# Substitutions in a minibinder against an RNA polymerase sigma factor

The starting design was a 70-residue minibinder of three helices, two of which lay against a largely helical surface of an RNA polymerase sigma factor from Actinomycetes. All structures and binding effects described here were model predictions, and experiments might show otherwise.

Target sequence: MVTGGADEQITVLAMAAGRGDRAALAEFIEATQRDVWRLVAYLSDPACADDLTQETFLRAIGALPRFAGRSNARTWLFSIARRVVVDQIRYKTRRPRPAYVADLGEALGQARRGSRFEDIVEIRLLLDGLDEKRREALIFTQVLGLSYAEAAQICGSPIGTIRSRVARARDDLLRAAREGERAG

Starting binder sequence: SEREEFLAYMRSDELWLPRLEEYIERMEKRMAEAGLTEEEAAKKGISPKMLRAFLAEQQATLAQRWKNFQ

Predicted starting complex, target first:
Amino acid sequence: MVTGGADEQITVLAMAAGRGDRAALAEFIEATQRDVWRLVAYLSDPACADDLTQETFLRAIGALPRFAGRSNARTWLFSIARRVVVDQIRYKTRRPRPAYVADLGEALGQARRGSRFEDIVEIRLLLDGLDEKRREALIFTQVLGLSYAEAAQICGSPIGTIRSRVARARDDLLRAAREGERAG
Amino acid sequence: SEREEFLAYMRSDELWLPRLEEYIERMEKRMAEAGLTEEEAAKKGISPKMLRAFLAEQQATLAQRWKNFQ
């Protein structure tokens, strides 16, 4: 979830972590790991989200000394997470969706495995029907709450492109709902 | 400005979400009339449960954005 004050604090933690402050590094990870997990779960396969989150932070730790603060640290971190997802797709490593997704829900937290994990699974299944880039833009802006400018930065695309992808994704979802109404 | 763009995003969400909910409600009604289960609808690619999970996430995000807007 994105907030202006929290983004500033996360960026301060990232800069301190990049200078070797281990307590700041721990705080940075704690403050961001849930958001990273959600991002990779929605962009890829929830069954792989633990592994992808871990990989994201391994890369981020190695890159923190070079983090210049040109963007807020959360946006910077999400760019790394997106690259991790893209790299995973290139290797074509994935798990069977229905059974493993249920196991993942249980593995990630008994206190939260109820409606939250079921919601992620249901949303992911819904979004699988969308074009990959439209799905990505929708997730960043509408599920994770990033601004269109932040999403554009992460995707390396013009903001107008992000805007049009979101609009088209919304049209696709309404069309799918209308088609389901007729078929049902 | 950034604030004007933010408000435009919020207004767009506020207009789009009720439209989606109308389609969900109609889908639920037709499924109830036809005796169609959630599992059967999901096999056809889309179900009210999937759409309501998405709607709930969108509503929570919108609510949080308004709290942060101040």
């Amino acid at each position: 979830m994105v907030t202006g004050g929290a983004d500033e604090q996360i960026t301060v933690l990232a800069m301190a972590a990049g200078r070797g402050d281990r307590a700041a590094l721990a705080e940075f990870i704690e403050a961001t790991q849930r958001d990273v997990w959600r991002l990779v779960a929605y962009l890829s396969d929830p069954a792989c989200a633990d592994d992808l989150t871990q990989e994201t932070f391994l890369r981020a730790i190695g890159a923190l000394p070079r983090f210049a603060g040109r963007s807020n640290a959360r946006t910077w971190l999400f760019s790394i997470a997106r690259r991790v997802v893209v790299d995973q797709i290139r290797y074509k490593t994935r798990r069977p969706r229905p059974a493993y997704v249920a196991d993942l829900g249980e593995a990630l937290g008994q206190a939260r495995r109820g409606s939250r994990f079921e919601d992620i699974v249901e949303i992911r299944l819904l979004l699988d029907g969308l074009d990959e880039k439209r799905r990505e833009a929708l997730i960043f802006t509408q599920v994770l709450g990033l601004s269109y400018a932040e999403a554009a930065q992460i995707c390396g695309s013009p903001i107008g492109t992000i805007r049009s992808r979101v609009a088209r994704a919304r049209d696709d979802l309404l069309r799918a709902a209308r088609e389901g109404e007729r078929a049902g | 400005s950034e604030r004007e763009e933010f408000l435009a995003y919020m207004r767009s969400d506020e207009l789009w979400l009720p439209r989606l909910e109308e389609y969900i409600e109609r889908m639920e009604k037709r499924m109830a009339e036809a005796g169609l289960t959630e599992e059967e609808a999901a096999k056809k690619g889309i179900s009210p449960k999937m759409l309501r999970a998405f709607l709930a996430e969108q509503q929570a995000t919108l609510a949080q954005r308004w709290k942060n807007f101040q």

Along the binder's first helix, E5 and D13 formed salt bridges with target R163 and R170, while W16 and Y23 rested on target L174. On the third helix, M50, L51 and F54 gathered around target L126, and E57 paired with target R38. Each candidate was made from the best design so far, the incumbent, and compared with it.

## N68T

Near the end of the binder's third helix, N68 formed a hydrogen bond with the backbone of target V2. The substitution N68T had no appreciable consequence for predicted complex formation, and the starting design remained the incumbent.

Threonine gave up the hydrogen bond and leaned against target T3. One peripheral contact had apparently been traded for another of similar worth.

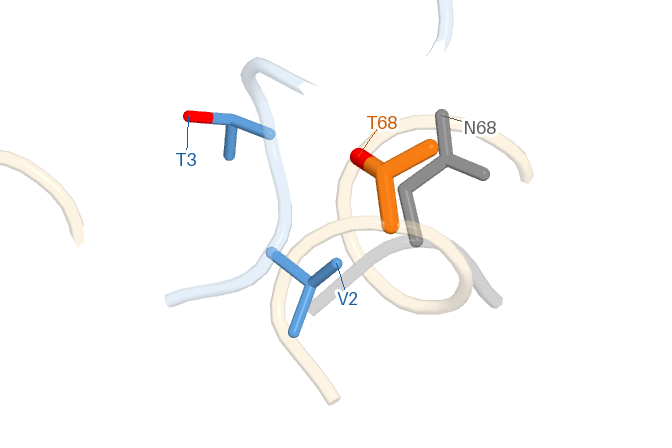
N68T beside target V2 and T3, with the old side chain in gray, the new one in orange and target residues in blue. Dashes in these pictures mark polar contacts in a single prediction; only those that persist from model to model count as bonds in the text.

## I46Y and A53E

Binder I46, in the loop before the third helix, touched target L126 and A176, while A53, within that helix, touched target I123. When binding was modelled for the candidate carrying I46Y and A53E, the result was a large loss, and neither was kept.

No reliable bound arrangement emerged, so new contacts could not be assigned. Tyrosine may have crowded the loop, or glutamate may have been repelled by the acidic target residues D119 and E122. This candidate could not separate the two explanations.

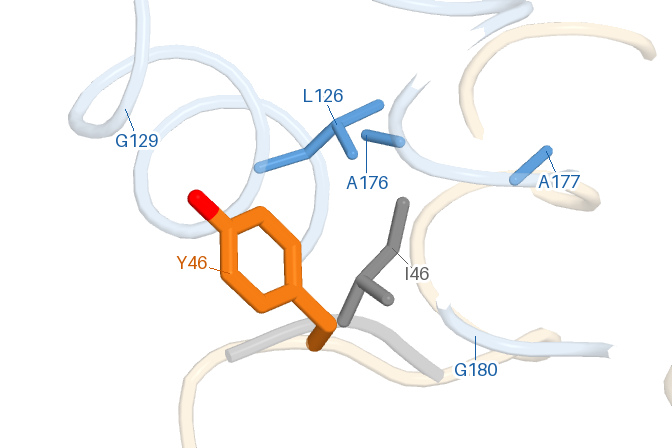
I46Y, with the variant laid onto the earlier design's pose, near target L126, A176 and A177.

## A41V and Q58G

A41, in the binder's second helix, had no persistent contact with the target. Q58, in the third, lay against target Q142 and hydrogen-bonded to it. Together, A41V and Q58G were classed as affinity-enhancing in the prediction, and this candidate became the incumbent.

V41 also stayed clear of the target, G58 only grazed Q142, and binder Y23 lost a hydrogen bond to target R178. These contacts did not explain the gain. Removing the glutamine may have let the helix settle more comfortably, or valine may have altered the binder's internal packing, but neither substitution was tested alone.

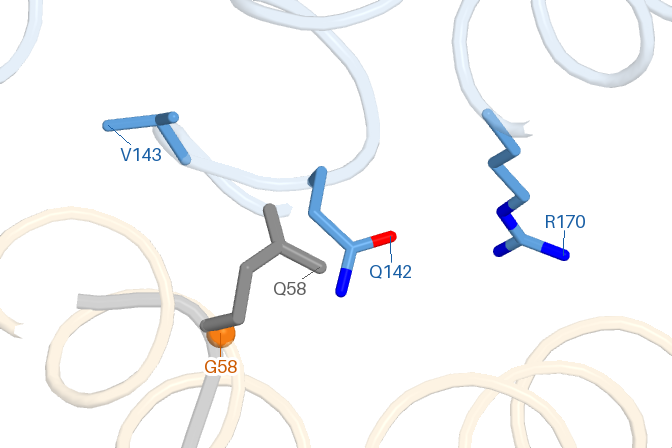
Q58G with target Q142, V143 and R170.

## E2D

At the start of the first helix, binder E2 made only glancing contact with target V2. Introduced into the binder, E2D left the predicted affinity essentially conserved, and the incumbent stood.

Aspartate kept the negative charge on a shorter side chain and had no lasting contact with the target. The original touch had probably contributed little.

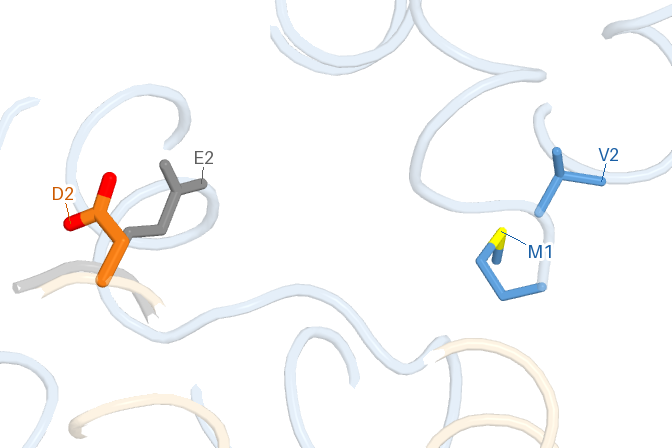
E2D near target M1 and V2.

## E57Y and R65T

Both positions lay on the binder's third helix. E57 formed salt bridges with target R38 and R116 and rested against I123 and V143, although it also sat near the like-charged D119. R65 hydrogen-bonded to the backbone of target T141, G145 and L146. The predicted consequence of E57Y with R65T was a severe loss of binding, and the pair was discarded.

The complex could not be modelled with confidence. Tyrosine lacks the charge to pair with arginine, and threonine lacks arginine's reach, so either substitution could have removed an important polar anchor.

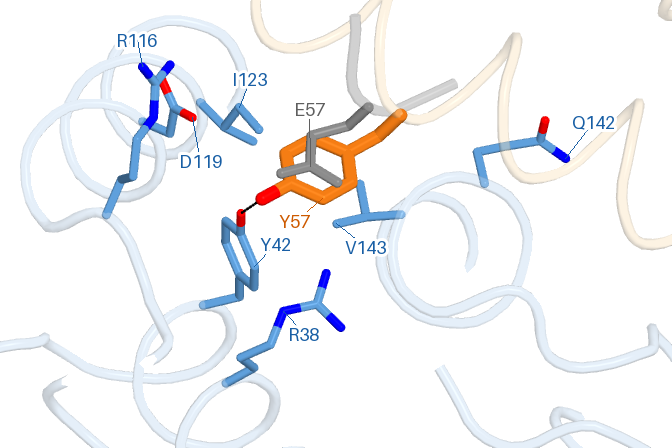
E57Y among target R38, R116, D119, I123 and V143.

## P18A

P18 lay within the binder's first helix and made no regular contact with the target. Binding was computed for the P18A candidate and showed a gain over the incumbent, which it replaced.

Alanine did not engage the target either, but contacts shifted elsewhere. Binder D13 gained a hydrogen bond to target Y148, Y9 reached R163 and I46 reached A177. Meanwhile, binder S12 lost a hydrogen bond to target R170, and W16 and L20 drew away from L173 and L174, respectively. Proline cannot donate a backbone hydrogen bond and tends to bend a helix, so alanine probably helped indirectly, by making this helix more regular.

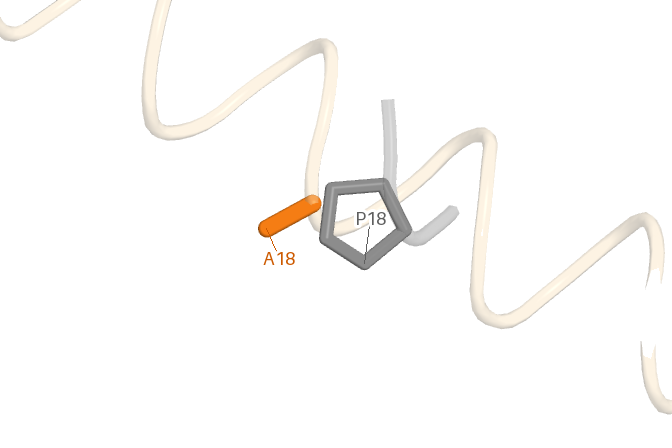
P18A, with no target residue close enough to be drawn.

## I46Y

The binder's loop residue I46 now nestled against target L126, A176 and A177. Made on its own, I46Y was predicted to be strongly affinity-reducing, and isoleucine was retained.

Tyrosine touched target L126, L173 and A176 and hydrogen-bonded to the backbone of L126. Elsewhere, binder W16 and R19 gained contacts, but Y23 lost its hold on target A177 and R178, and D13 its bond to Y148. The larger ring seemed to fit only by disturbing the first helix. This substitution might therefore have sufficed to cause the earlier loss with A53E, leaving the effect of that glutamate unknown.

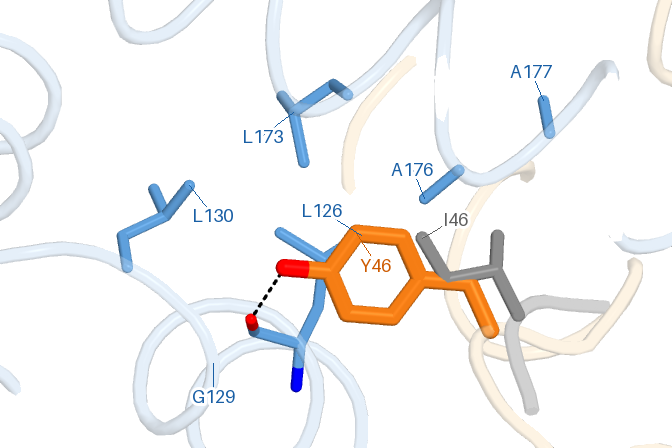
I46Y with target L126, L173, A176 and A177.

## E57D and Q64E

On the third helix, binder E57 paired with target R38 and lay against I123 and V143, while Q64 touched target V2. Introduced together, E57D and Q64E badly compromised the predicted affinity and were not carried forward.

D57 kept the salt bridge and the contact with I123 and added a hydrogen bond to target Y42, but no longer reached V143. E64 lost touch with the target, and the binder shifted as a whole, rearranging the contacts of its first helix. Holding R38 with a shorter side chain may have pulled the binder out of position, though Q64E could also have been responsible.

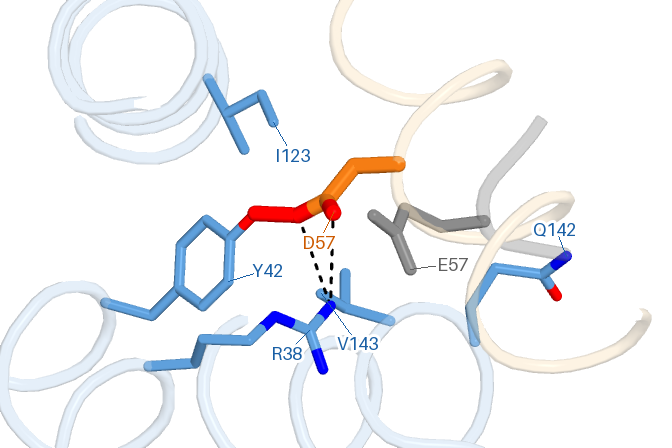
E57D with target R38, Y42, I123 and V143.

## A53I

The methyl group of binder A53, on the third helix, touched only target I123. For A53I, the modelled consequence was more favorable complex formation, and the candidate became the incumbent.

Isoleucine extended across target D119, E122 and I123. Binder W16 also gained contact with target L174, and binder E38 no longer sat close to the like-charged E122. Acidic residues have nonpolar carbons below their charged tips, and the larger side chain probably covered these along with I123, filling space that alanine had left open.

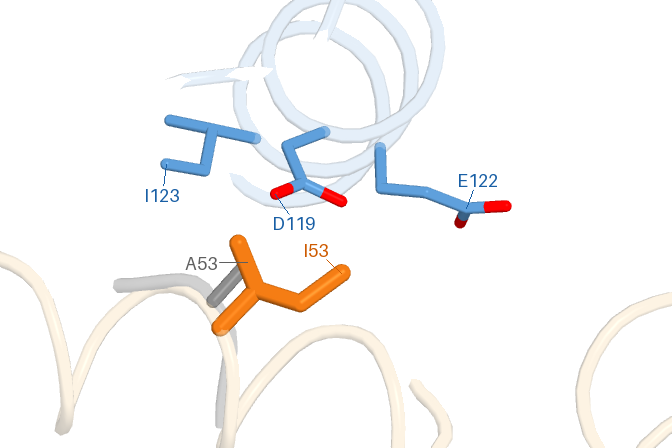
A53I against target D119, E122 and I123.

## R30L and F54K

Binder R30, in the first helix, formed a salt bridge with target E181. F54, in the third, occupied a hydrophobic patch made by target L126, L138, V143 and L173. Modelled binding of the candidate with R30L and F54K fell far below that of the incumbent, which stayed in place.

The prediction gave no dependable placement of the binder. Burying lysine's charge among nonpolar side chains would be costly and was the likelier cause, but leucine also removed the charge that paired with E181, so the blame remained uncertain.

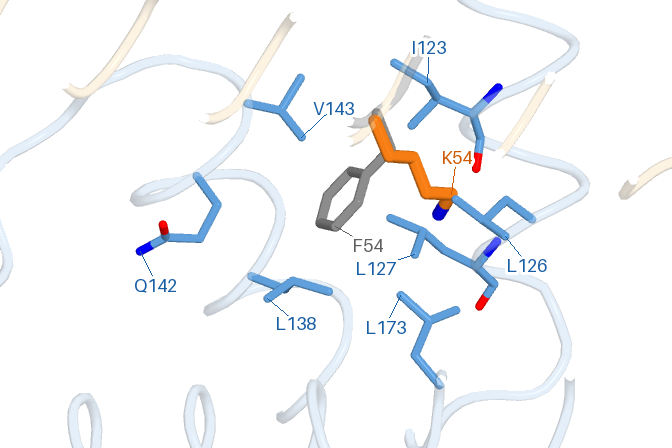
F54K, with the variant laid onto the earlier design's pose, among target L126, L138, V143 and L173.

## F54L

The next candidate changed only binder F54, whose ring spanned that same patch from target L126 to L173. F54L was classed as roughly affinity-neutral in the prediction, and phenylalanine was kept.

Leucine retained contact with L126 alone, yet the shorter reach carried no evident cost. Set beside the lysine candidate, this suggested that nonpolar character mattered more here than an aromatic ring.

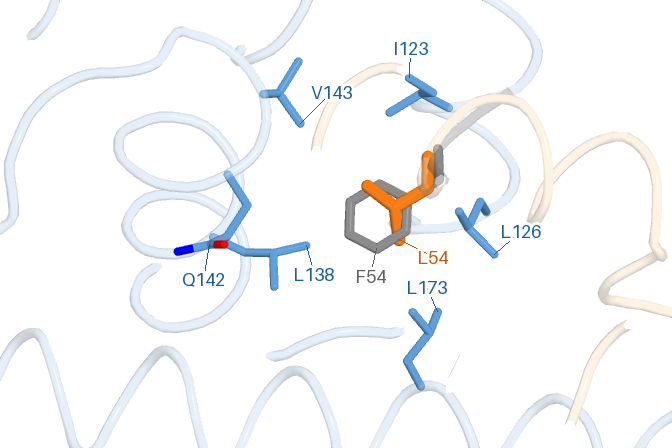
F54L with target L126, L138, V143 and L173.

## G58P

Binder G58, inherited from the earlier Q58G substitution, only brushed target Q142 from the middle of the third helix. Introduced there, G58P sharply lowered the predicted affinity, and glycine stayed.

Proline made equally little contact with Q142, but the whole binder moved. Binder T61 left target G145, and Y9 and D13 lost R163 and Y148, respectively, while new contacts formed farther along the first helix. Proline probably distorted a helix that carried much of the interface, consistent with the benefit of removing one at position 18.

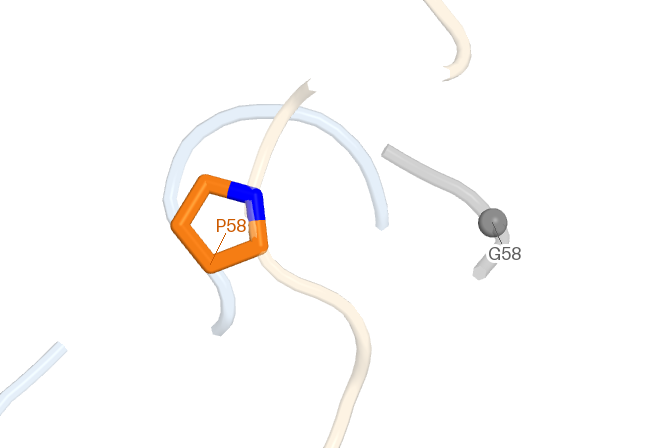
G58P, with the old binder laid onto the new pose and no target residue close enough to be drawn.

## D13Q

In the first helix, binder D13 formed a salt bridge with target R170 and a hydrogen bond with Y148. The computed effect of D13Q on complex formation was a gain, making this candidate the incumbent.

Glutamine still held R170, now through a hydrogen bond, and also reached the backbone of target T141. Binder Y9 left target R163 to lie against T141 and bond to its backbone, and E5 gained contact with target I159, although Y23 and K49 each lost some packing. The longer amide, able both to donate and to accept hydrogen bonds, apparently suited this site better than a short charged group.

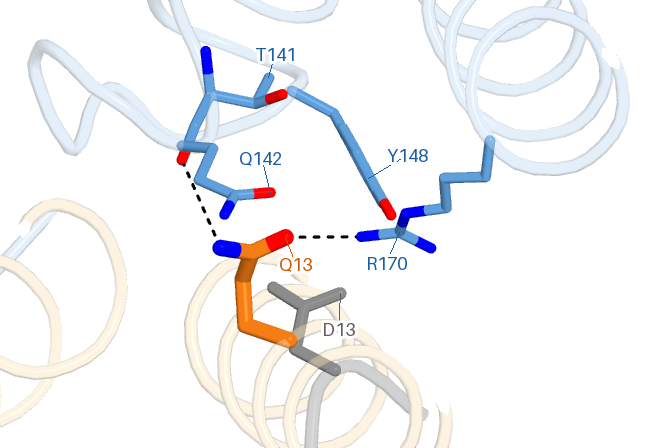
D13Q with target T141, Q142, Y148 and R170.

## L51V

Binder L51, early in the third helix, rested against target L126 and L173. When binding was predicted for the L51V candidate, the result was a heavy loss, and leucine was retained.

Valine fell short of L173 and scarcely reached L126. At a distance, binder E5 and Y9 lost contacts with target I159, L146 and S147, despite some gains by W16 and T61. The shorter side chain probably left a gap in the hydrophobic interface, and its branching close to the backbone is also less suited to a helix.

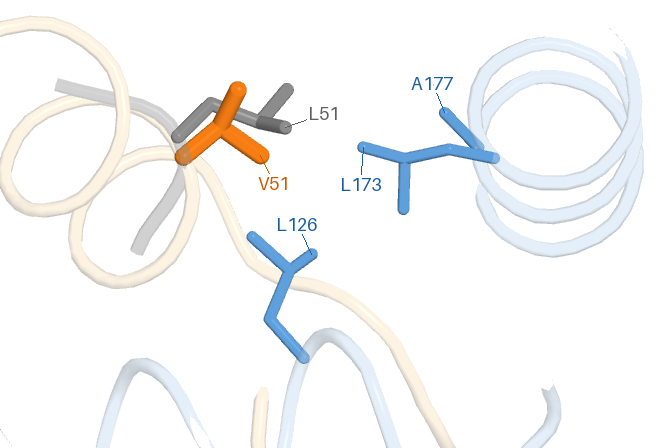
L51V near target L126, L173 and A177.

## W16Y

Binder W16, in the first helix, lay across target R170 and L174 and hydrogen-bonded to Q142. W16Y was classed as strongly affinity-reducing in the prediction and was not adopted.

Tyrosine kept both packing partners but lost the bond to Q142, which binder Q13 took up. Binder Y9 lost contact with target L146 and S147, and S12 lost its bond to Y148. Tryptophan's broad ring and the position of its nitrogen seemed to hold the helix in a way that tyrosine could not reproduce.

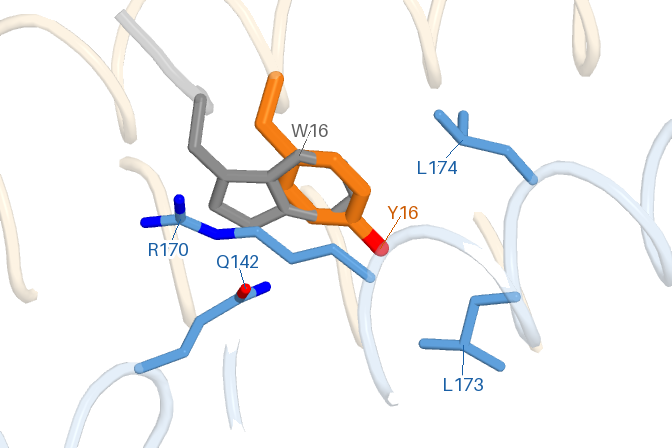
W16Y with target Q142, R170, L173 and L174.

## The resulting design and what the target favored

The best design overall carried D13Q, P18A, A41V, A53I and Q58G. It was predicted to bind far better than the starting design, with a confidently modelled interface.

Final binder sequence: SEREEFLAYMRSQELWLARLEEYIERMEKRMAEAGLTEEEVAKKGISPKMLRIFLAEGQATLAQRWKNFQ

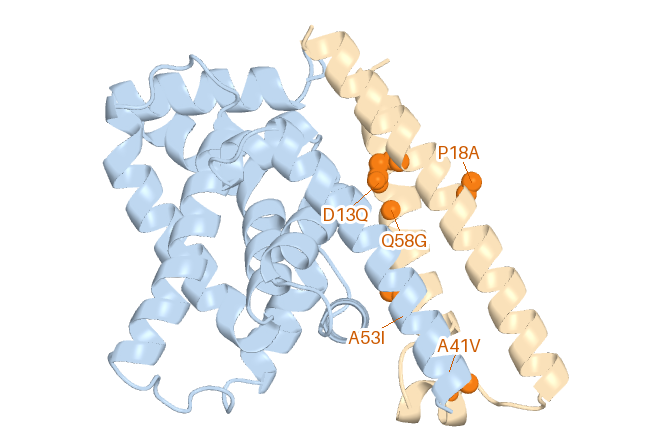
The whole final complex, with the target in pale blue, the binder in pale orange and the side chains that differ from the start as orange spheres.

The predictions favored closely fitted nonpolar side chains around target I123, L126 and L173. Binder position 46 preferred isoleucine to tyrosine, position 51 leucine to valine, and position 53 isoleucine to alanine. Position 54 accepted either phenylalanine or leucine, while a charge there was suspect.

Around target T141, Q142 and R170, they favored side chains with the reach to form hydrogen bonds, namely glutamine at binder position 13 and tryptophan at 16. Binder E57, paired with target R38, and R65, bonded to the backbone of target G145, appeared worth keeping, as did R30 beside target E181, although each was changed only alongside another substitution. Peripheral positions 2 and 68 tolerated the modest changes tried.

Finally, the predictions favored keeping proline out of the interior of both binding helices. They also argued against judging a substitution by its own contacts, since an added hydrogen bond could accompany a large loss and a residue away from the interface could bring a gain.